Minibinder variants against a bleomycin resistance protein

The binder covers a stretch of β-sheet on a bleomycin resistance protein from Acidobacteriota. Methionine, valine and phenylalanine side chains form a hydrophobic patch there, bordered by an exposed strand edge and acidic residues. The 86-residue minibinder lays a helix across the patch and meets its border with strands and loops.

Target sequence: MTRFTSVTPNLVVRDLARSLAFYRDVLGFTISMSVPEAPSYVFVGLERDSVPVFLNDVKAAVEDYPAMASTPPGGTATMFFIVTDVDALHEVVAPRAPIVMPLKTQFYGMREFAVTDPDGHVITLAQRVAGD

Starting binder: GRQTTTRTRVTINRQDPADRTRRIPVTLDVVIVTRENDDGTVTHILTAREDGELVAELTIVADKPSKENRVLKSLLIHIYAIGLMA

In silico complex, binder last:
Amino acid sequence: MTRFTSVTPNLVVRDLARSLAFYRDVLGFTISMSVPEAPSYVFVGLERDSVPVFLNDVKAAVEDYPAMASTPPGGTATMFFIVTDVDALHEVVAPRAPIVMPLKTQFYGMREFAVTDPDGHVITLAQRVAGD
Amino acid sequence: GRQTTTRTRVTINRQDPADRTRRIPVTLDVVIVTRENDDGTVTHILTAREDGELVAELTIVADKPSKENRVLKSLLIHIYAIGLMA
């Protein structure tokens, strides 16, 4: 029986240096791998707490996947990260990123907020909270 | 067909087994063999060695020669998928 074992957000970005600064300096990711080595990256693998995010320069991505030539970065897919202390994360992130959904406890049991990255990818950061 | 060999290096940041909050940079020696096939396709064979020991190997067949950064990206994603970052 086939098992899915993982999935990785594999983002296409307009300005890799700017996106790297956002994911590293605002969201606390670290570089796990890159091509080429610094400073002019075309691909960067990022990780935080074993959660990966990959960044791809848009020019290189179009060469790999020509179908993407008609789709600008920042499309309609969003990211939903589950974290262990969303209030603490919000205190660090909120002054440094555009908030598109304020921190709130939702009816479905998540305390969450959302930001956008430099290309407009929506990122929700959420913590499961106990019900009554 | 024609065959070329390129040698380069990549650095990965492997999780420290003694402290899961730390990463240790590891340099891998990469050899890329590019072979033009009789049918007009191209085969890239990538091997990665850590201190002389083979740790990863990847073969890519493409319709035309791939840029070095593209095949290195493929190798890094393969290394990630087989767990060498942990």
């Amino acid at each position: 029986m086939t098992r899915f074992t993982s999935v990785t957000p594999n983002l296409v970005v307009r300005d890799l240096a700017r996106s790297l600064a956002f994911y590293r300096d605002v969201l606390g990711f670290t570089i796990s791998m890159s091509v080429p080595e610094a400073p002019s990256y075309v691909f960067v693998g990022l990780e935080r707490d074993s959660v990966p995010v990959f960044l791809n320069d848009v020019k290189a991505a179009v060469e790999d996947y020509p179908a993407m030539a008609s789709t600008p970065p920042g499309g309609t897919a969003t990211m939903f990260f589950i974290v262990t202390d969303v209030d603490a994360l919000h205190e660090v992130v909120a002054p440094r990123a555009p908030i598109v959904m304020p921190l709130k406890t939702q009816f479905y049991g998540m305390r969450e907020f959302a930001v956008t990255d430099p290309d407009g990818h929506v990122i929700t950061l959420a913590q499961r909270v106990a019900g009554d | 067909g024609r065959q070329t060999t390129t040698r380069t290096r990549v650095t990965i940041n492997r999780q420290d087994p003694a402290d899961r909050t730390r990463r240790i940079p590891v340099t891998l020696d990469v050899v890329i063999v590019t072979r033009e096939n009789d049918d007009g396709t191209v085969t890239h064979i990538l091997t990665a060695r850590e201190d002389g020991e083979l740790v990863a190997e990847l073969t890519i067949v493409a319709d035309k020669p791939s840029k070095e950064n593209r095949v290195l990206k493929s190798l890094l994603i393969h290394i990630y998928a087989i767990g060498l970052m942990a």

All structures and binding outcomes here are computed predictions, with nothing measured. Each mutant is made from the best binder so far, called the parent, and compared with it.

The Ile12Phe and Ile77Arg mutations together seem to hurt predicted binding. In the parent, strand residue Ile12 only grazes target Ser32, while helix residue Ile77 rests against target Phe43. Arginine may be costly beside that ring, but the mutant cannot be placed reliably on the target, and neither mutation can be singled out. The parent stays.

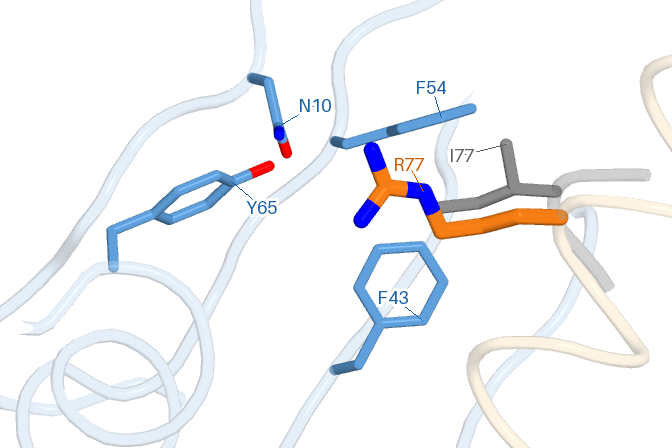
Ile77Arg, with the old side chain in gray, the new one in orange, and target Asn10, Phe43, Phe54 and Tyr65 in blue. In every panel, a dashed line is a polar contact in that particular model; a bond that most other predictions lack is treated as absent in the text.

For Asn69Met with Tyr80Ile, the prediction is greatly weakened binding, and both are dropped. On the parent's helix, Asn69 touches target Val35, and Tyr80 lies against target Met33, Pro52 and Phe54. Isoleucine probably cannot cover that broad surface as a ring does, although there is no trustworthy model of this complex and Met69 may share the blame.

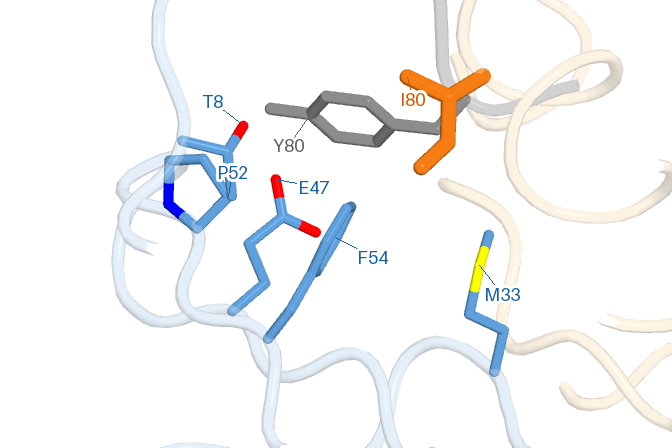
Tyr80Ile beside target Met33, Pro52 and Phe54.

Swapped into the parent, Leu76Gln impairs predicted binding and is not kept. Leu76 extends from the helix onto target Met33, Ser34 and Val35. The mutant's placement is uncertain, but a polar amide would likely give up water on this largely greasy surface and get little in return.

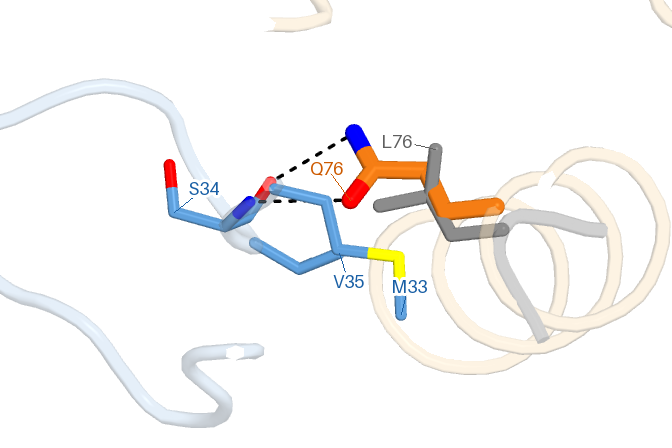
Leu76Gln with target Met33, Ser34 and Val35.

In the mutant carrying Arg9Thr and Tyr80Phe, predicted recognition of the target improves, making it the new parent. Arg9 brushes target Glu37, whereas Thr9 has no lasting contact. Phe80 keeps tyrosine's contacts with target Met33, Pro52 and Phe54, so the hydroxyl looks dispensable, and removing it may make the ring easier to bury. Binder Arg70 also trades its packing against target Asp64 for a hydrogen bond to the backbone of target Glu63. Either mutation could be responsible for the gain.

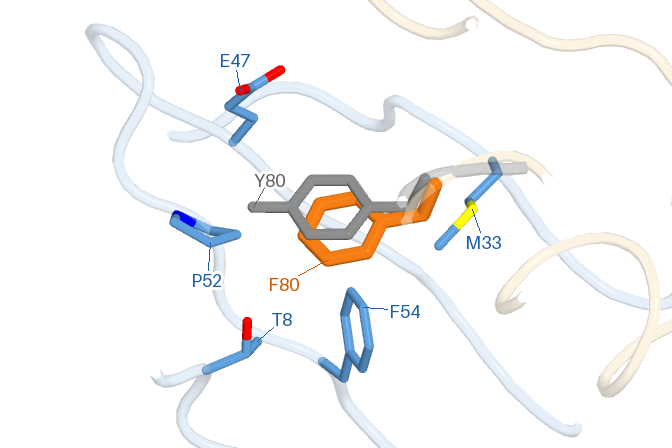
Tyr80Phe among target Met33, Pro52 and Phe54.

Together, Asn13Ser and Arg23Met seem to do little to predicted binding, so the parent stands. Like asparagine, Ser13 hydrogen-bonds to the backbone of target Ile31 and pairs its main chain with target Ser32. On the binder's second strand, Met23 loses arginine's salt bridge to target Glu47 and hardly reaches that residue. The bridge appears expendable here, unless serine offsets its loss.

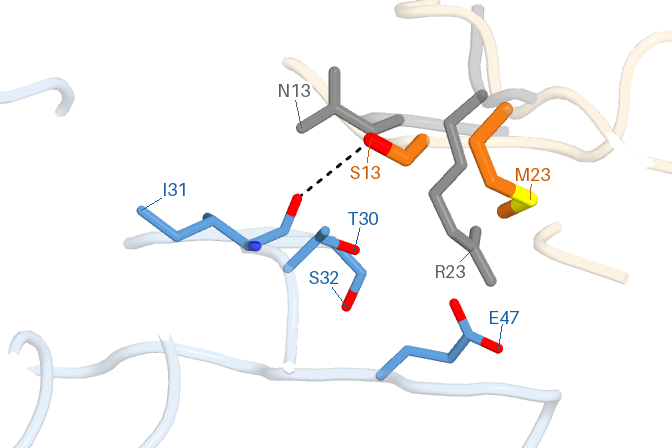
Asn13Ser and Arg23Met near target Ile31, Ser32 and Glu47.

For Arg70Tyr, the prediction is essentially unchanged binding, and arginine stays. From the helix, Arg70 bonds to the backbone of target Glu63 and forms a salt bridge with target Asp64, whereas tyrosine simply leans on Asp64. The ring's packing may make up for polar interactions that are worth little in competition with water.

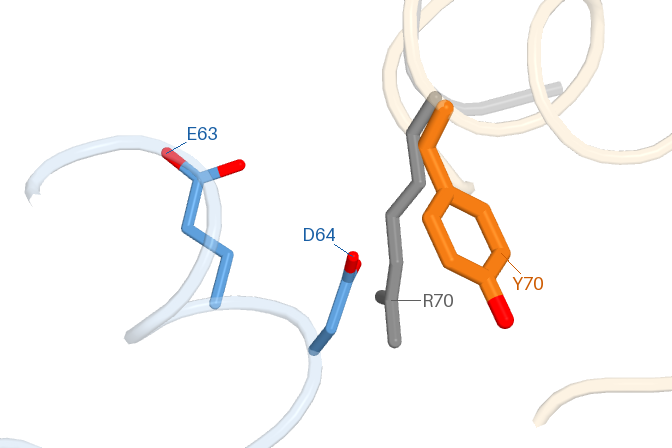
Arg70Tyr with target Glu63 and Asp64.

Introduced into the parent, Ile77Lys and Met85Leu do not appreciably alter predicted binding and are not retained. Lys77 preserves the contact with target Phe43, plausibly through its methylene groups. In the binder's terminal loop, Leu85 sits against target Ser32 and Met33 as methionine does, a conservative hydrophobic exchange.

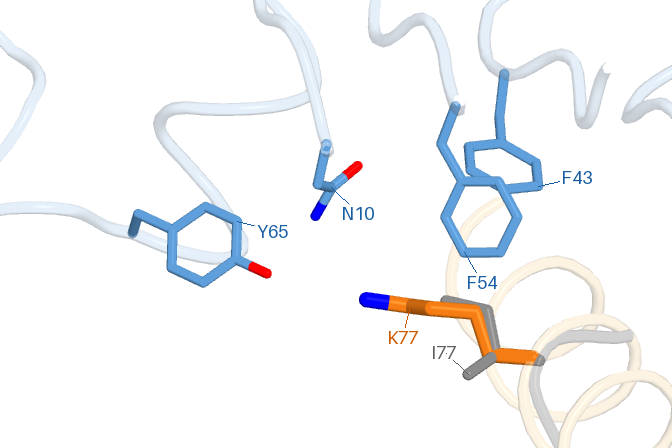
Ile77Lys near target Asn10, Phe43, Phe54 and Tyr65.

In the Asn13Val mutant, predicted recognition is far better than in the parent, which it replaces. Valine gives up the hydrogen bond to target Ile31 but keeps both the main-chain pairing and the packing with target Ser32. Elsewhere, binder Asn69 gains contact with target Val42. Being β-branched, valine favors a strand conformation more than asparagine or serine does, so it may steady the binder strand against the target's edge.

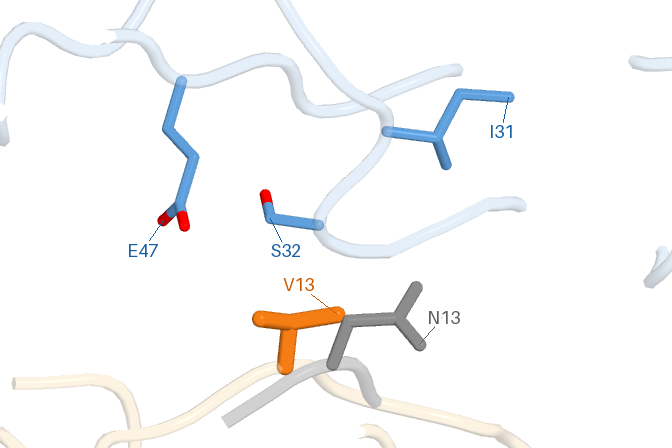
Asn13Val beside target Ile31, Ser32 and Glu47.

The Ser66Arg mutation seems to make no real difference to predicted binding and is set aside. Neither serine nor arginine at this loop position holds a persistent contact with the target, so the added charge apparently finds no partner.

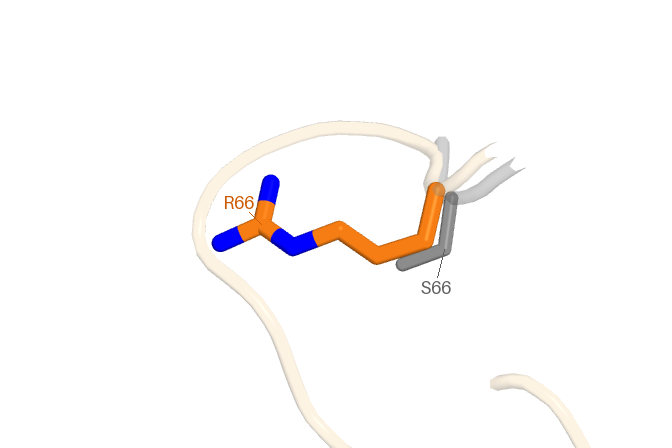
Ser66Arg, with no target residue close enough to be drawn.

For Leu76Tyr with Ile77Phe, the prediction is much weaker binding, and the parent is kept. Tyr76 retains leucine's contacts with target Met33, Ser34 and Val35 and adds a hydrogen bond to the Ser34 backbone. Phe77 presses against target Phe43 and Phe54, which Ile77 only skims in this parent. These contacts do not explain the loss, though adjacent bulky rings might keep the helix from seating comfortably.

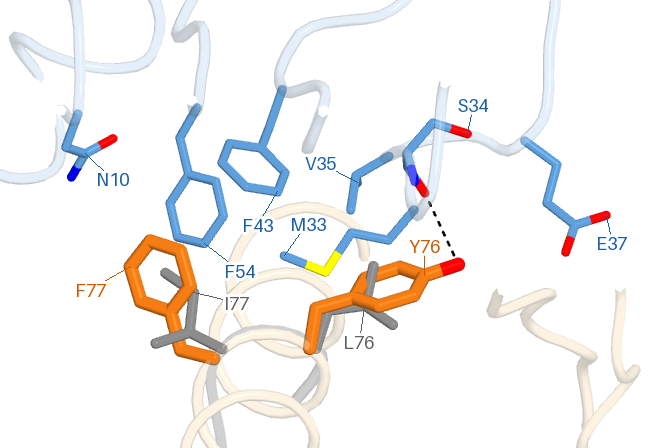
Leu76Tyr and Ile77Phe with target Met33, Ser34, Val35, Phe43 and Phe54.

Placed in the parent, Met85Thr impairs predicted binding and is discarded. Methionine lies across target Ser32 and Met33, while threonine makes only glancing contact with Met33. Given that leucine preserves both contacts, the position seems to need a longer, nonpolar side chain.

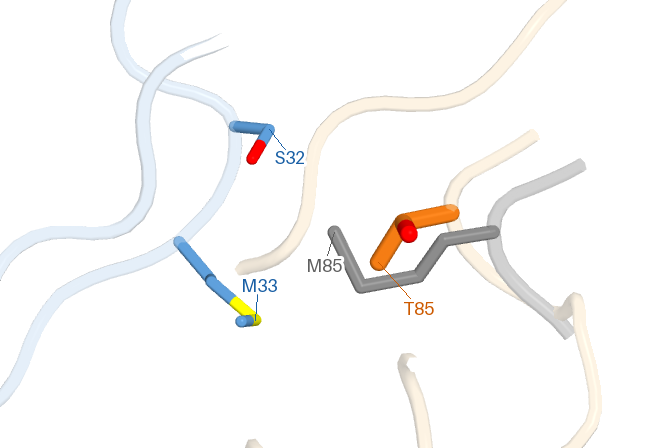
Met85Thr next to target Ser32 and Met33.

In the Leu72His mutant, predicted recognition is far poorer, so leucine stays. Both side chains reach target Val35 from the helix, but a polar imidazole is probably a poor partner for valine's methyl groups. Binder Thr11 also loses its backbone hydrogen bond to target Glu37 while binder Ile77 settles against target Phe54, suggesting a shift that spreads beyond the mutation.

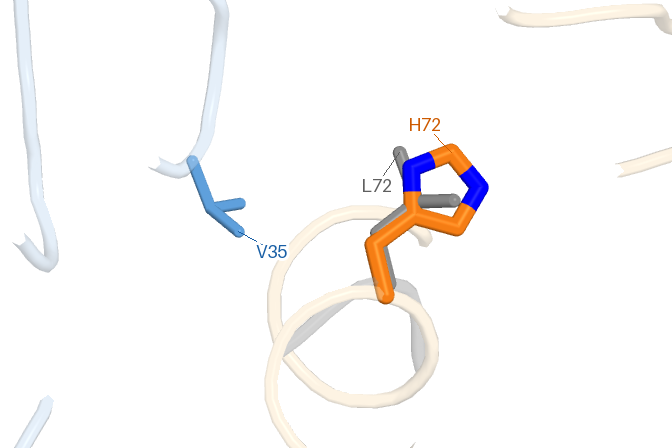
Leu72His against target Val35.

The Lys67Arg mutation seems to leave predicted binding where it is, and the parent remains. Arginine in this loop preserves the salt bridge to target Glu63, though it loses lysine's packing against that residue. The two cations look roughly interchangeable.

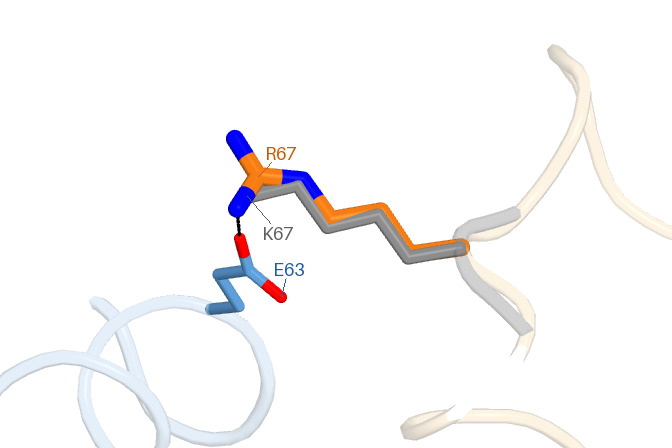
Lys67Arg with target Glu63.

For Asn69Leu with Leu76Ser, the prediction is sharply weakened binding, and neither is kept. Leu69 maintains the contacts with target Val35 and Val42 and adds target Pro36. Ser76, however, scarcely reaches target Met33 and Val35, which leucine covers. Lost hydrophobic packing at binder position 76 is the likelier cause, in line with Leu76Gln, although Asn69Leu is not tested alone.

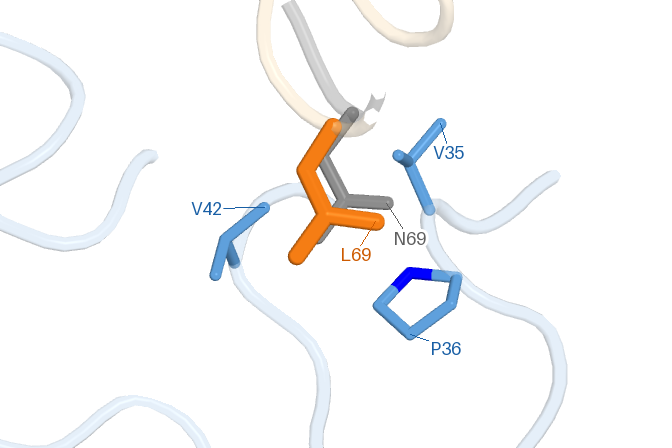
Asn69Leu beside target Val35, Pro36 and Val42.

Swapped into the parent, Thr11His and Ile12Gln severely impair predicted binding and are dropped. His11 hydrogen-bonds to target Glu37 and rests against it, but lacks threonine's backbone hydrogen bond. Gln12, like isoleucine, has only marginal contact. Farther off, binder Met85 leaves target Ser32 and Met33, and binder Arg23 loses its packing against target Glu47. Removing consecutive β-branched residues may unsettle the strand and its surroundings.

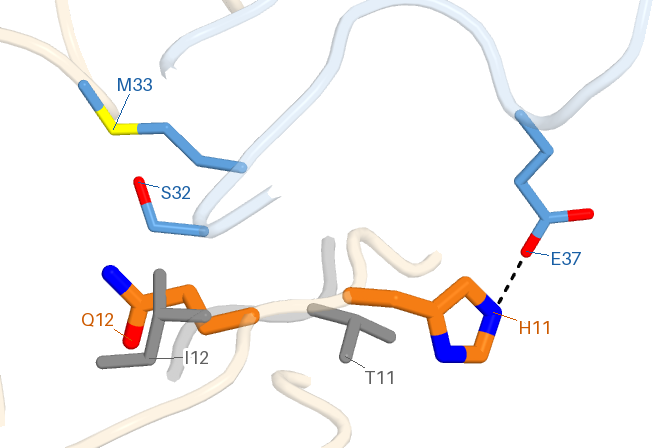
Thr11His and Ile12Gln near target Ser32, Met33 and Glu37.

In the mutant combining Ser66Arg and Lys67Ser, predicted recognition improves, and it becomes the parent. Neither new side chain engages the target consistently, and lysine's salt bridge to target Glu63 is gone. Since Ser66Arg alone is neutral, Lys67Ser appears to make the difference, at least alongside Arg66. The contacts do not account for the gain; serine may simply suit the loop's conformation.

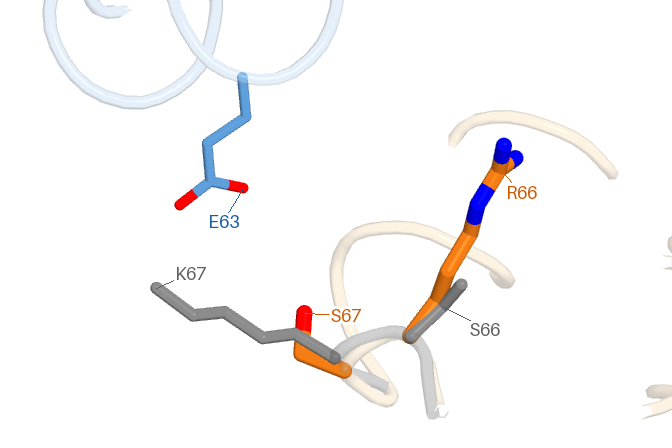
Ser66Arg and Lys67Ser with target Glu63.

The Arg23Tyr and Met85His mutations seem to hurt predicted binding badly, so the parent stands. Tyr23 loses arginine's hold on target Glu47, and His85 abandons target Ser32 and Met33 for a faint touch on Glu47. The earlier mutant containing Arg23Met tolerates losing the salt bridge, whereas Met85Thr suffers, so suspicion falls mainly on His85, without proof.

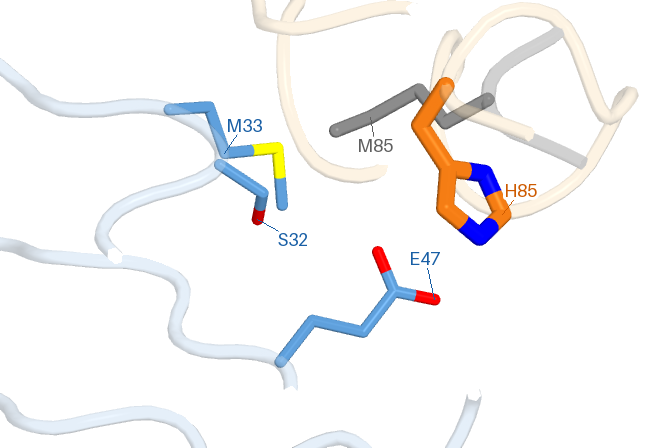
Met85His with target Ser32, Met33 and Glu47.

The best design of the series carries Arg9Thr, Asn13Val, Ser66Arg, Lys67Ser and Tyr80Phe. It is predicted to bind far better than the start, and its interface is modelled with confidence.

Final binder: GRQTTTRTTVTIVRQDPADRTRRIPVTLDVVIVTRENDDGTVTHILTAREDGELVAELTIVADKPRSENRVLKSLLIHIFAIGLMA

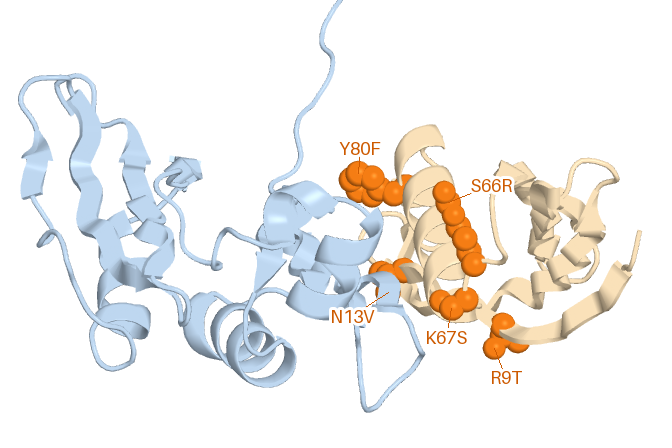
The whole final complex, with the target in pale blue, the binder in pale orange, and side chains that differ from the start as orange spheres.

Against this target, the predictions favor a helix with a well-fitted hydrophobic face: Leu72 on target Val35, Leu76 across target Met33 to Val35, and Phe80 against target Met33, Pro52 and Phe54. Binder position 85 extends that cover and does best with a long nonpolar side chain such as methionine or leucine. Along the binder strand, they favor β-branched residues, with Val13 paired to target Ser32 and Thr11 bonded to target Glu37.

The charged border looks more forgiving, since salt bridges from binder positions 23, 67 and 70 are each absent in a mutant predicted to bind about as well or better. Serine is favored at 67 when arginine precedes it. Binder Lys73 contacts target Phe43, Asn56 and Asp64 but is never varied, so its importance is untested. The predictions argue against polar replacements at binder positions 72, 76 and 85 and, more tentatively because the mutations come in pairs, against losing the ring at 80, putting aromatics at both 76 and 77, or giving up β-branching at 11 and 12.